# Side-chain swaps in a minibinder against a Nocardia farcinica hydrolase

A helical phenylalanine, lying beside a methionine-bearing strand, marks this site on the target, a putative hydrolase from Nocardia farcinica. All structures and binding effects here are computed predictions, and none comes from an experiment.

Target sequence: MARRLGDARFGAEFLSTSLPLPAAVMPMSPWYDMALTGATLDTLAHLDAVVQRPLLARMRAAYLGDHSPTTPLANPLHADLDGFPPTLIYTGAEETLVSDTERFAERARAAGVDIHYEIAPGMQHSFAFLAGRAPEADDAVAHMAAWLRRHLGLAPAGA

Starting 75-residue minibinder: RFFIIRRHKKSDSPSDYDDLPSNKLSDSQIDEIEKFVKLLLPGYDPDRIKIDVPPLDKNFKSGFDLTVIIDAYEN

Structure prediction before any mutation:
Amino acid sequence: MARRLGDARFGAEFLSTSLPLPAAVMPMSPWYDMALTGATLDTLAHLDAVVQRPLLARMRAAYLGDHSPTTPLANPLHADLDGFPPTLIYTGAEETLVSDTERFAERARAAGVDIHYEIAPGMQHSFAFLAGRAPEADDAVAHMAAWLRRHLGLAPAGA
Amino acid sequence: RFFIIRRHKKSDSPSDYDDLPSNKLSDSQIDEIEKFVKLLLPGYDPDRIKIDVPPLDKNFKSGFDLTVIIDAYEN
Repeated sequence: MARRLGDARFGAEFLSTSLPLPAAVMPMSPWYDMALTGATLDTLAHLDAVVQRPLLARMRAAYLGDHSPTTPLANPLHADLDGFPPTLIYTGAEETLVSDTERFAERARAAGVDIHYEIAPGMQHSFAFLAGRAPEADDAVAHMAAWLRRHLGLAPAGA
Repeated sequence: RFFIIRRHKKSDSPSDYDDLPSNKLSDSQIDEIEKFVKLLLPGYDPDRIKIDVPPLDKNFKSGFDLTVIIDAYEN
């Protein structure tokens, strides 16, 4: 059974498939808006060393072909988010994708989704992978672990 | 990057889901992902966790679009 990209990247497709819904989703620095309409693509461009409008436009063209950049399967800002799983998003404050996080969270909250996000000061794309090397990443990972335990009921099981 | 966590009942098994296509991540990249997942699920029985990193879409070759799927099977 083939998995659609929307299911893997954005989580929204799980609502329309036979696969079990995720218990939780933790996007880090997500790119949701393939229409590239977020203001921070421009206002924070000078801070982001990697993720820039020209790169995203090339990736979009390769991904979408002739499909609309607002199609819900590729752009969750236009998807029906009713029933979307609990979600915790981490995005660095020095990323062009800050607007994607903020706009998705607003839509998800309006749809009744259990959603929270953090815009981490001074941090860039996917900074949580710096855990063990930066205090800000250590703090983010500790928050994510505590959040997962609470939302998933995880404990040292049968260990 | 996206971390998608799926919780499964004890009666479920990994064979209830499609195999994911192989990825092109290096051994060191896989090791970093596994270390990160251990920090997210401290003390969870490692025999009840399956970690999958589906290959990047051929049109998305950078690592920032990586999805990590964590299947946590209840005891």

The binder's first strand pairs with the target strand running from Ala23 to Met28, and its helix rests against that phenylalanine, target Phe129. Below, target residues are labelled as such, and all others belong to the binder.

## Candidate 1: isoleucine in place of Phe2, arginine in place of Asp52

Phe2, on the first strand, touches target Arg9, Phe10, Pro27, Pro30 and Tyr32. Asp52, on the second, has no steady partner. Predicted binding is about unchanged, so the starting design remains the running best. Ile2 keeps target Phe10, Pro27 and Tyr32 while Arg52 stays unengaged, suggesting that a smaller hydrophobic residue suffices at position 2.

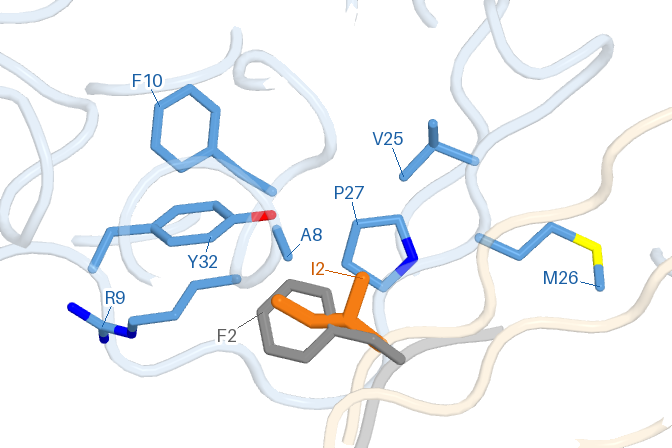
Isoleucine in place of Phe2 near target Phe10, Pro27 and Tyr32, with the old side chain gray, the new orange and the target blue. Throughout, dashed lines are the polar contacts of just the one model drawn; the text counts only contacts that most of the models share.

## Candidate 2: methionine in place of Arg1, isoleucine in place of Phe2

Arg1 shares a backbone hydrogen bond with target Met28 and leans on target Phe129, while Phe2 covers the patch around target Pro27. The pair is predicted to strengthen binding and becomes the running best. Met1 keeps both interactions, and Ile2 meets target Ala8, Pro27 and Tyr32. Uncharged methionine may suit the aromatic neighbour better, though it is never tested alone.

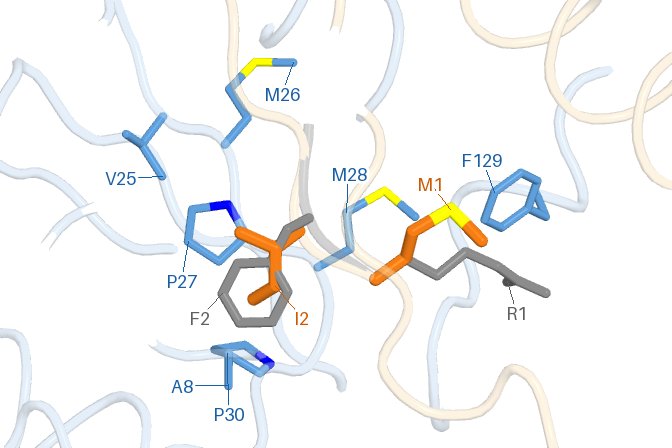
Methionine in place of Arg1 and isoleucine in place of Phe2, near target Pro27, Met28 and Phe129.

## Candidate 3: tyrosine in place of Phe3, methionine in place of Arg7

Phe3 pairs with the backbone of target Met26 and nestles among target Met26, Met28 and Phe129. Arg7 touches target Leu152 and hydrogen-bonds to its backbone. This candidate underperforms in silico and is dropped. Tyr3 loses target Phe129, and Met7 touches target Ala23 and Leu152 without the hydrogen bond. Either the hydroxyl in greasy surroundings or the missing bond could be responsible.

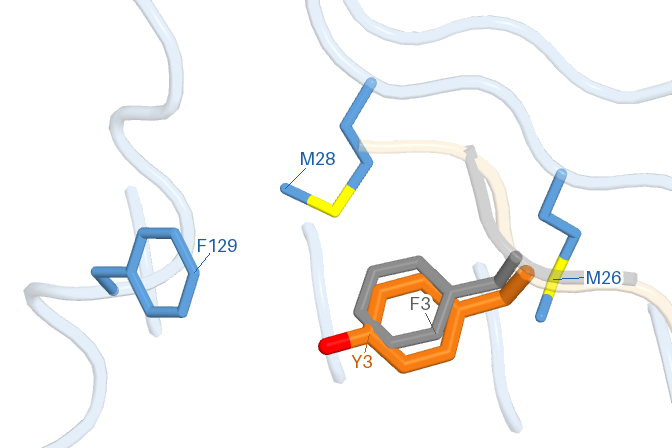
Tyrosine in place of Phe3, beside target Met26, Met28 and Phe129.

## Candidate 4: glutamate in place of Met1, leucine in place of Ile69

Met1 lies against target Phe129, and third-strand Ile69 grazes target Phe10. Together the swaps are predicted to weaken binding greatly, and neither is kept. Glu1 adds a hydrogen bond to target Ser126 and Leu69 reaches target Leu5, but the binder shifts and Ile2 leaves target Pro27. Sheltering a carboxylate beside an aromatic ring may cost more than the new bond returns.

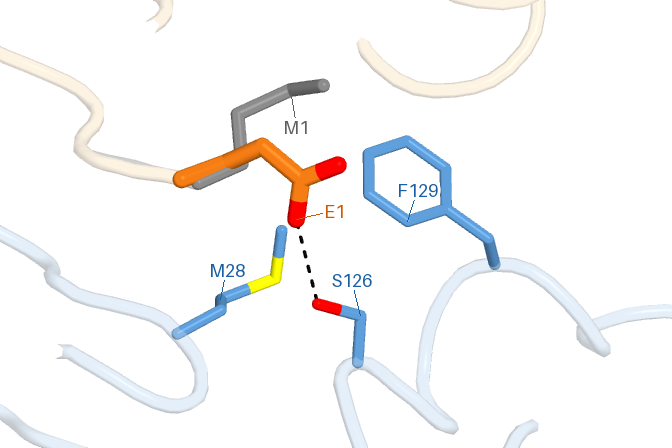
Glutamate in place of Met1, with target Met28, Ser126 and Phe129.

## Candidate 5: arginine in place of Leu41, serine in place of Asp71

Leu41, just past the helix, brushes target Leu148 and Leu152. Third-strand Asp71 has no lasting contact. The candidate underperforms severely in silico and is set aside. It cannot be placed reliably, so a mismatch between arginine's charge and those leucines is only a possible explanation.

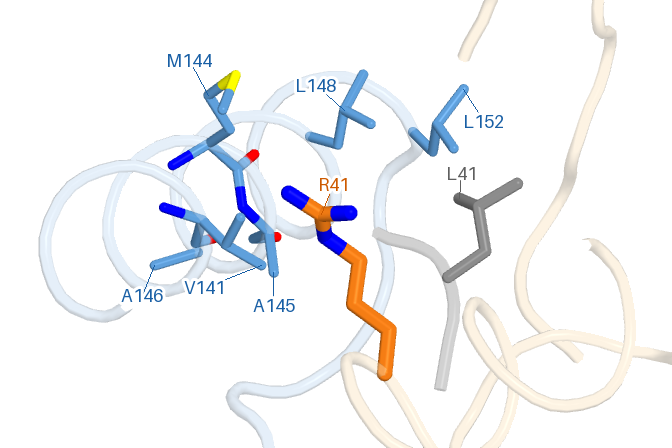
Arginine in place of Leu41, overlaid on the earlier pose near target Ala145, Leu148 and Leu152.

## Candidate 6: valine in place of Ile5, methionine in place of Phe36

Ile5 pairs with the backbone of target Ala23 and Ala24 and contacts target Met26, Leu148 and Leu152. On the helix, Phe36 meets target Met28, Ala128, Phe129 and Val141. These swaps are predicted to improve binding, and both carry forward.

Val5 retains the pairing and both leucines, and Met36 keeps the ring's partners. Glu32, Leu41 and Pro42 now reach target Phe129, Leu148 and Ala145, respectively. Slimmer side chains may let the helix settle closer, though the two contributions cannot be separated.

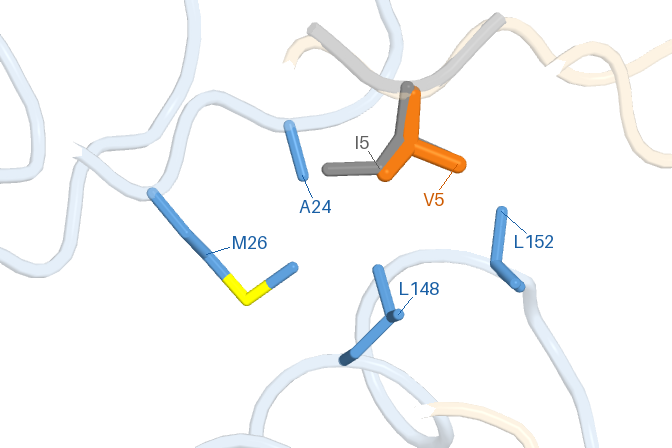
Valine in place of Ile5, among target Ala24, Met26, Leu148 and Leu152.

## Candidate 7: lysine in place of Arg7, phenylalanine in place of Leu56

Arg7 now rests on target Leu152, while loop residue Leu56 skims target Arg4 and Tyr63. The result is roughly a tie in silico, and the running best stands. Lys7 hydrogen-bonds to the backbone of target Leu152, and Phe56 contacts target Arg9, Met34 and Tyr63. As the binder shifts, Pro42 and Phe60 lose contacts, perhaps cancelling those gains.

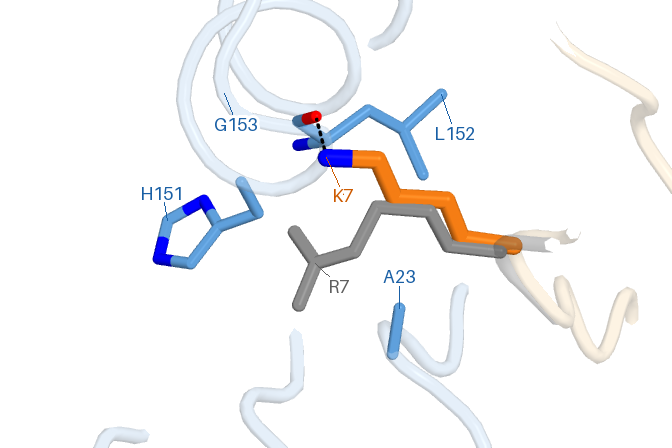
Lysine in place of Arg7, near target Ala23, His151 and Leu152.

## Candidate 8: alanine in place of Val5, glutamine in place of both Pro21 and Leu40

Val5 touches target Leu148 and Leu152, helical Leu40 touches target Met26 and Met144, and loop residue Pro21 has no regular partner. The combination is predicted to impair binding sharply and is discarded. No dependable arrangement emerges. Shrinking one hydrophobic residue and making another polar plausibly undermines packing across this patch.

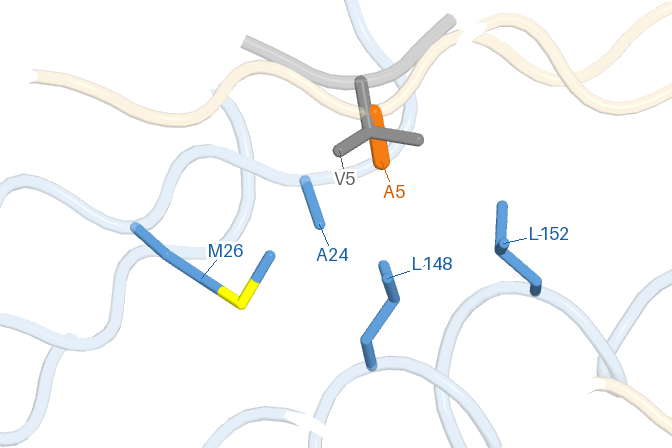
Alanine in place of Val5, with target Ala24, Met26, Leu148 and Leu152.

## Candidate 9: methionine in place of Arg6, tryptophan in place of His8, phenylalanine in place of Leu40

On the first strand, Arg6 meets target Pro22 and His8 makes no steady contact. Leu40 sits against target Met26 and Met144. This candidate also underperforms heavily in silico and is dropped. Its position on the target is uncertain. Phe40 may be too bulky, but the strand swaps could equally be responsible.

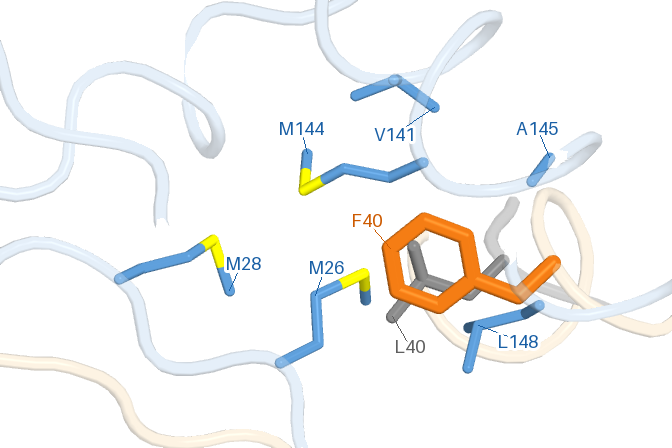
Phenylalanine in place of Leu40, near target Met26, Met144 and Leu148.

## Candidate 10: phenylalanine in place of both Leu56 and Asp65

Both loop residues make glancing contacts, Leu56 with target Arg4 and Tyr63, and Asp65 with target Trp31. Predicted binding hardly moves, so neither swap stays. Phe65 lies against target Trp31, Leu56 and Met59, while Phe56 finds no stable partner. In the shifted pose Phe64 loses target Trp31, so one ring may simply take over from another.

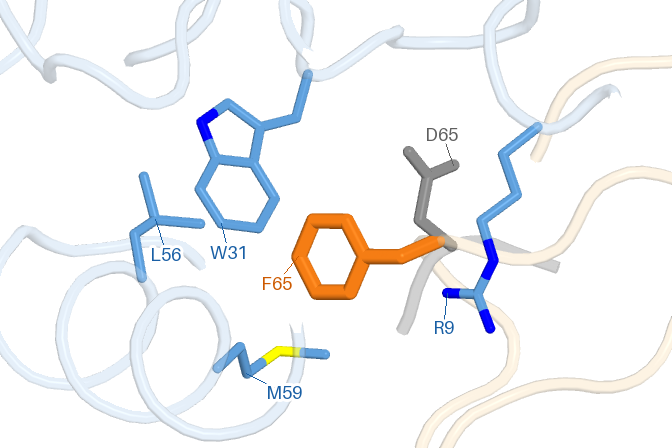
Phenylalanine in place of Asp65, beside target Trp31, Leu56 and Met59.

## Candidate 11: asparagine in place of Ser22, arginine in place of Asp52, phenylalanine in place of Asp65

Loop residue Ser22 and strand residue Asp52 lack steady contacts, and Asp65 just reaches target Trp31. In silico the candidate is about level with the running best, which is retained. Of the new residues, only Phe65 engages, meeting target Arg9, Trp31 and Met59. Extra packing from this loop again seems to add little.

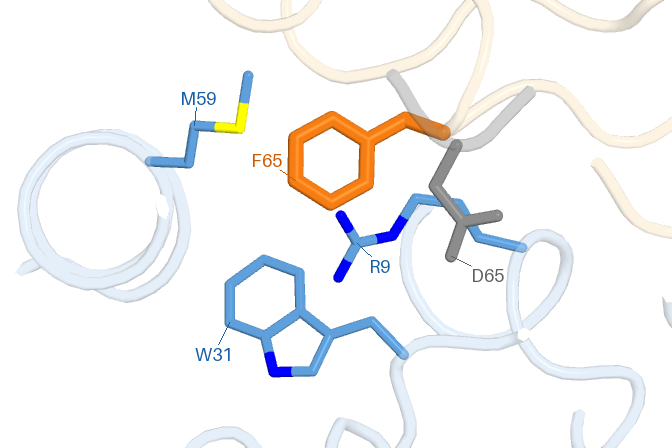
Phenylalanine in place of Asp65, with target Arg9, Trp31 and Met59.

## Candidate 12: phenylalanine in place of Glu32, tyrosine in place of Met36

Both helix residues touch target Phe129, and Met36 also meets target Met28, Ala128 and Val141. The swaps are predicted to weaken binding and are left behind. Phe32 keeps its partner, while Tyr36 hydrogen-bonds to the backbone of target Ala128 but loses target Val141. The binder moves, and Phe3, Val5 and Arg6 each give up a contact, suggesting that the added rings crowd the interface.

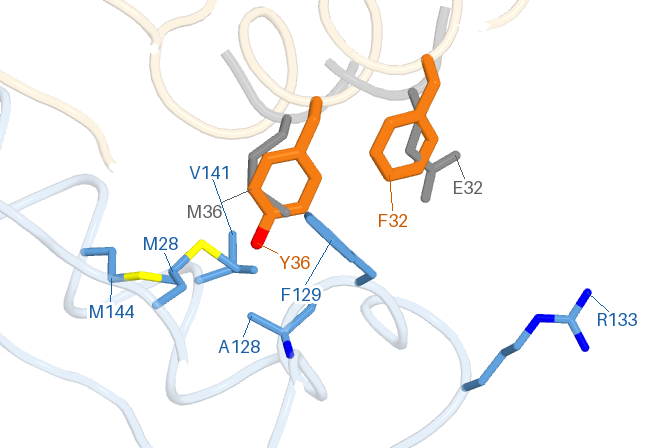
Phenylalanine in place of Glu32 and tyrosine in place of Met36, near target Met28, Ala128 and Phe129.

## Candidate 13: serine in place of Phe3, aspartate in place of Arg6, glutamate in place of Asp65

Phe3 contacts target Met26, Met28 and Phe129, Arg6 touches target Pro22, and Asp65 grazes target Trp31. Binding is predicted to weaken drastically, and the running best stays. Ser3 and Asp6 disengage, and the backbone bonds at positions 1 and 3 disappear. The displaced binder puts Glu65 against target Phe10 and the like-charged target Asp7. Losing the Phe3 ring may unseat the strand, although that swap is not isolated.

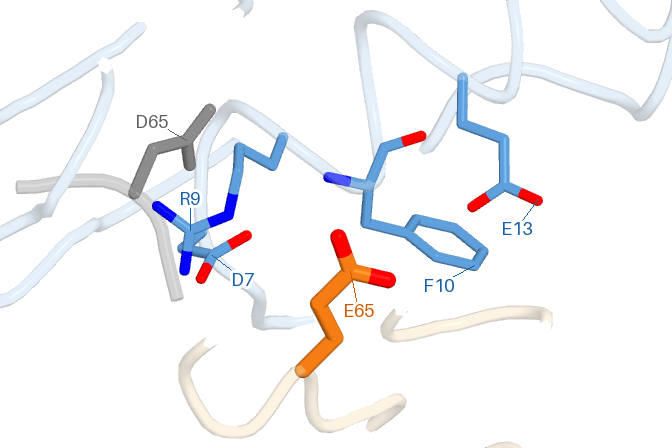
Glutamate in place of Asp65 near target Asp7 and Phe10, with the old binder overlaid on the new pose.

## Candidate 14: lysine in place of Glu32, arginine in place of Leu40, glutamate in place of Tyr44

Glu32 touches target Phe129, Leu40 meets target Met26 and Met144, and loop residue Tyr44 rests on target Leu154. The trio underperforms by a wide margin in silico and is rejected. No trustworthy pose remains to inspect. A charge at position 40, facing the methionines, is one plausible cause.

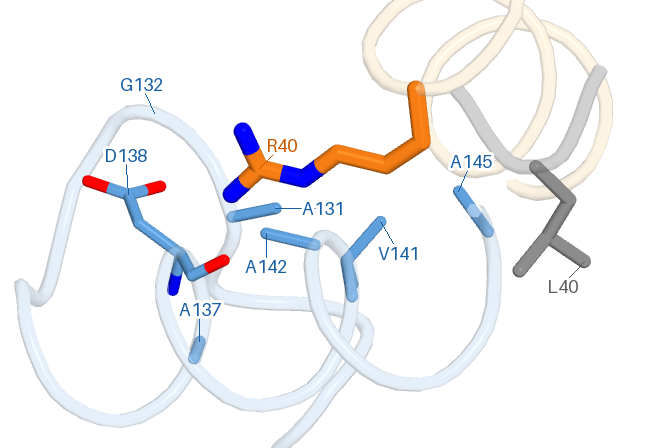
Arginine in place of Leu40, superimposed on the earlier pose near target Ala131, Asp138 and Val141.

## Candidate 15: valine in place of Asp19, arginine in place of Asp52, glutamine in place of Asn75

These residues sit in a loop, on the second strand and at the chain's end, and none holds a steady target contact. The candidate outperforms the running best in silico and replaces it. The new side chains are also unengaged, but the pose shifts. Met1, Val5 and Leu39 gain packing with target Met28, Ala24 and Ala131, respectively, while Phe3, Val5 and Arg6 lose target Phe129, Leu148 and Pro22. The contacts do not explain the gain.

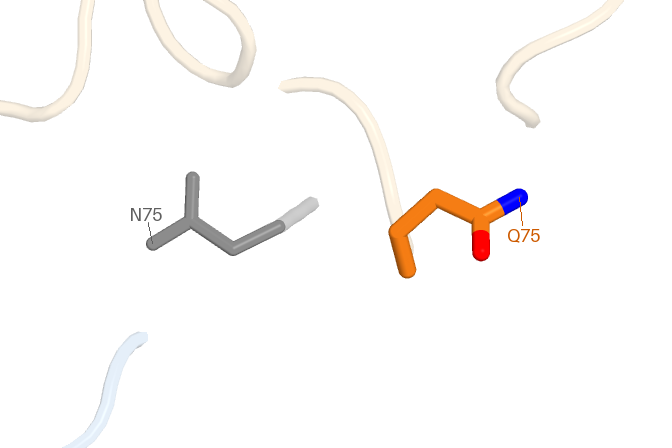
Glutamine in place of Asn75, with the old binder overlaid on the new pose and no target residue near enough to draw.

## Candidate 16: lysine in place of Glu32, aspartate in place of Phe64

Glu32 leans on target Phe129. Loop residue Phe64 lies among target Trp31, Val51, Leu56, Met59, Leu97 and His125. Predicted binding stays about the same, and the swaps are not adopted. Lys32 still touches target Phe129, Asp64 disengages, and in the shifted pose Asn59 hydrogen-bonds to the backbone of target Ala62. Either Phe64 matters less than its contacts imply, or the other changes compensate.

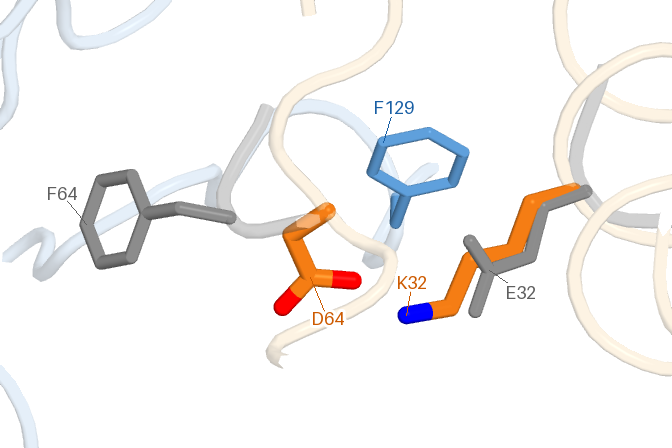
Lysine in place of Glu32 and aspartate in place of Phe64, with target Phe129 and the old binder overlaid on the new pose.

## The resulting design

Candidate 15 is the overall best and far outperforms the starting design in silico. It carries Met1, Ile2, Val5, Val19, Met36, Arg52 and Gln75, and its interface is predicted with confidence.

Final sequence: MIFIVRRHKKSDSPSDYDVLPSNKLSDSQIDEIEKMVKLLLPGYDPDRIKIRVPPLDKNFKSGFDLTVIIDAYEQ

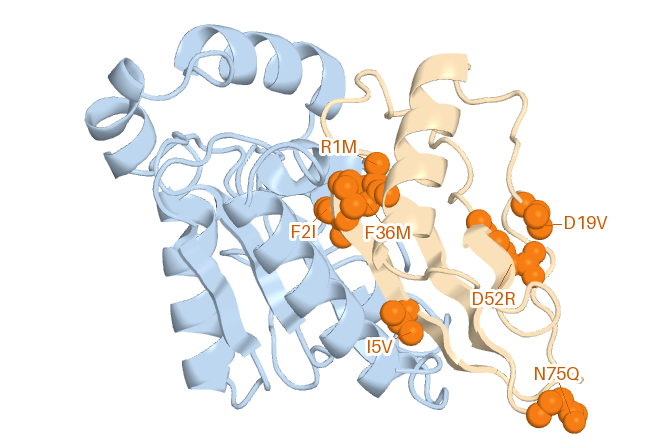
The whole final complex, with the target pale blue, the binder pale orange and side chains that differ from the start as orange spheres.

## What this target wants from a binder

The predictions favor a strand whose positions 1, 3 and 5 pair with the target backbone between Ala23 and Met28 and carry hydrophobic side chains: methionine, phenylalanine and valine, respectively. Isoleucine suffices at position 2. At position 7, arginine or lysine can donate a hydrogen bond to the backbone around target Leu152.

On the helix, they favor flexible methionine at position 36 against target Met28 and Phe129, and leucine at 40 against target Met26 and Met144. Loop positions 56, 64 and 65 appear tolerant, and adding aromatic rings at 56 or 65 brings no clear predicted benefit.

Because the swaps come in groups, the cautions are inferences. The predictions argue against an acid at position 1, polar groups at 3, alanine at 5, paired rings at 32 and 36, polar or bulky residues at 40, and arginine at 41.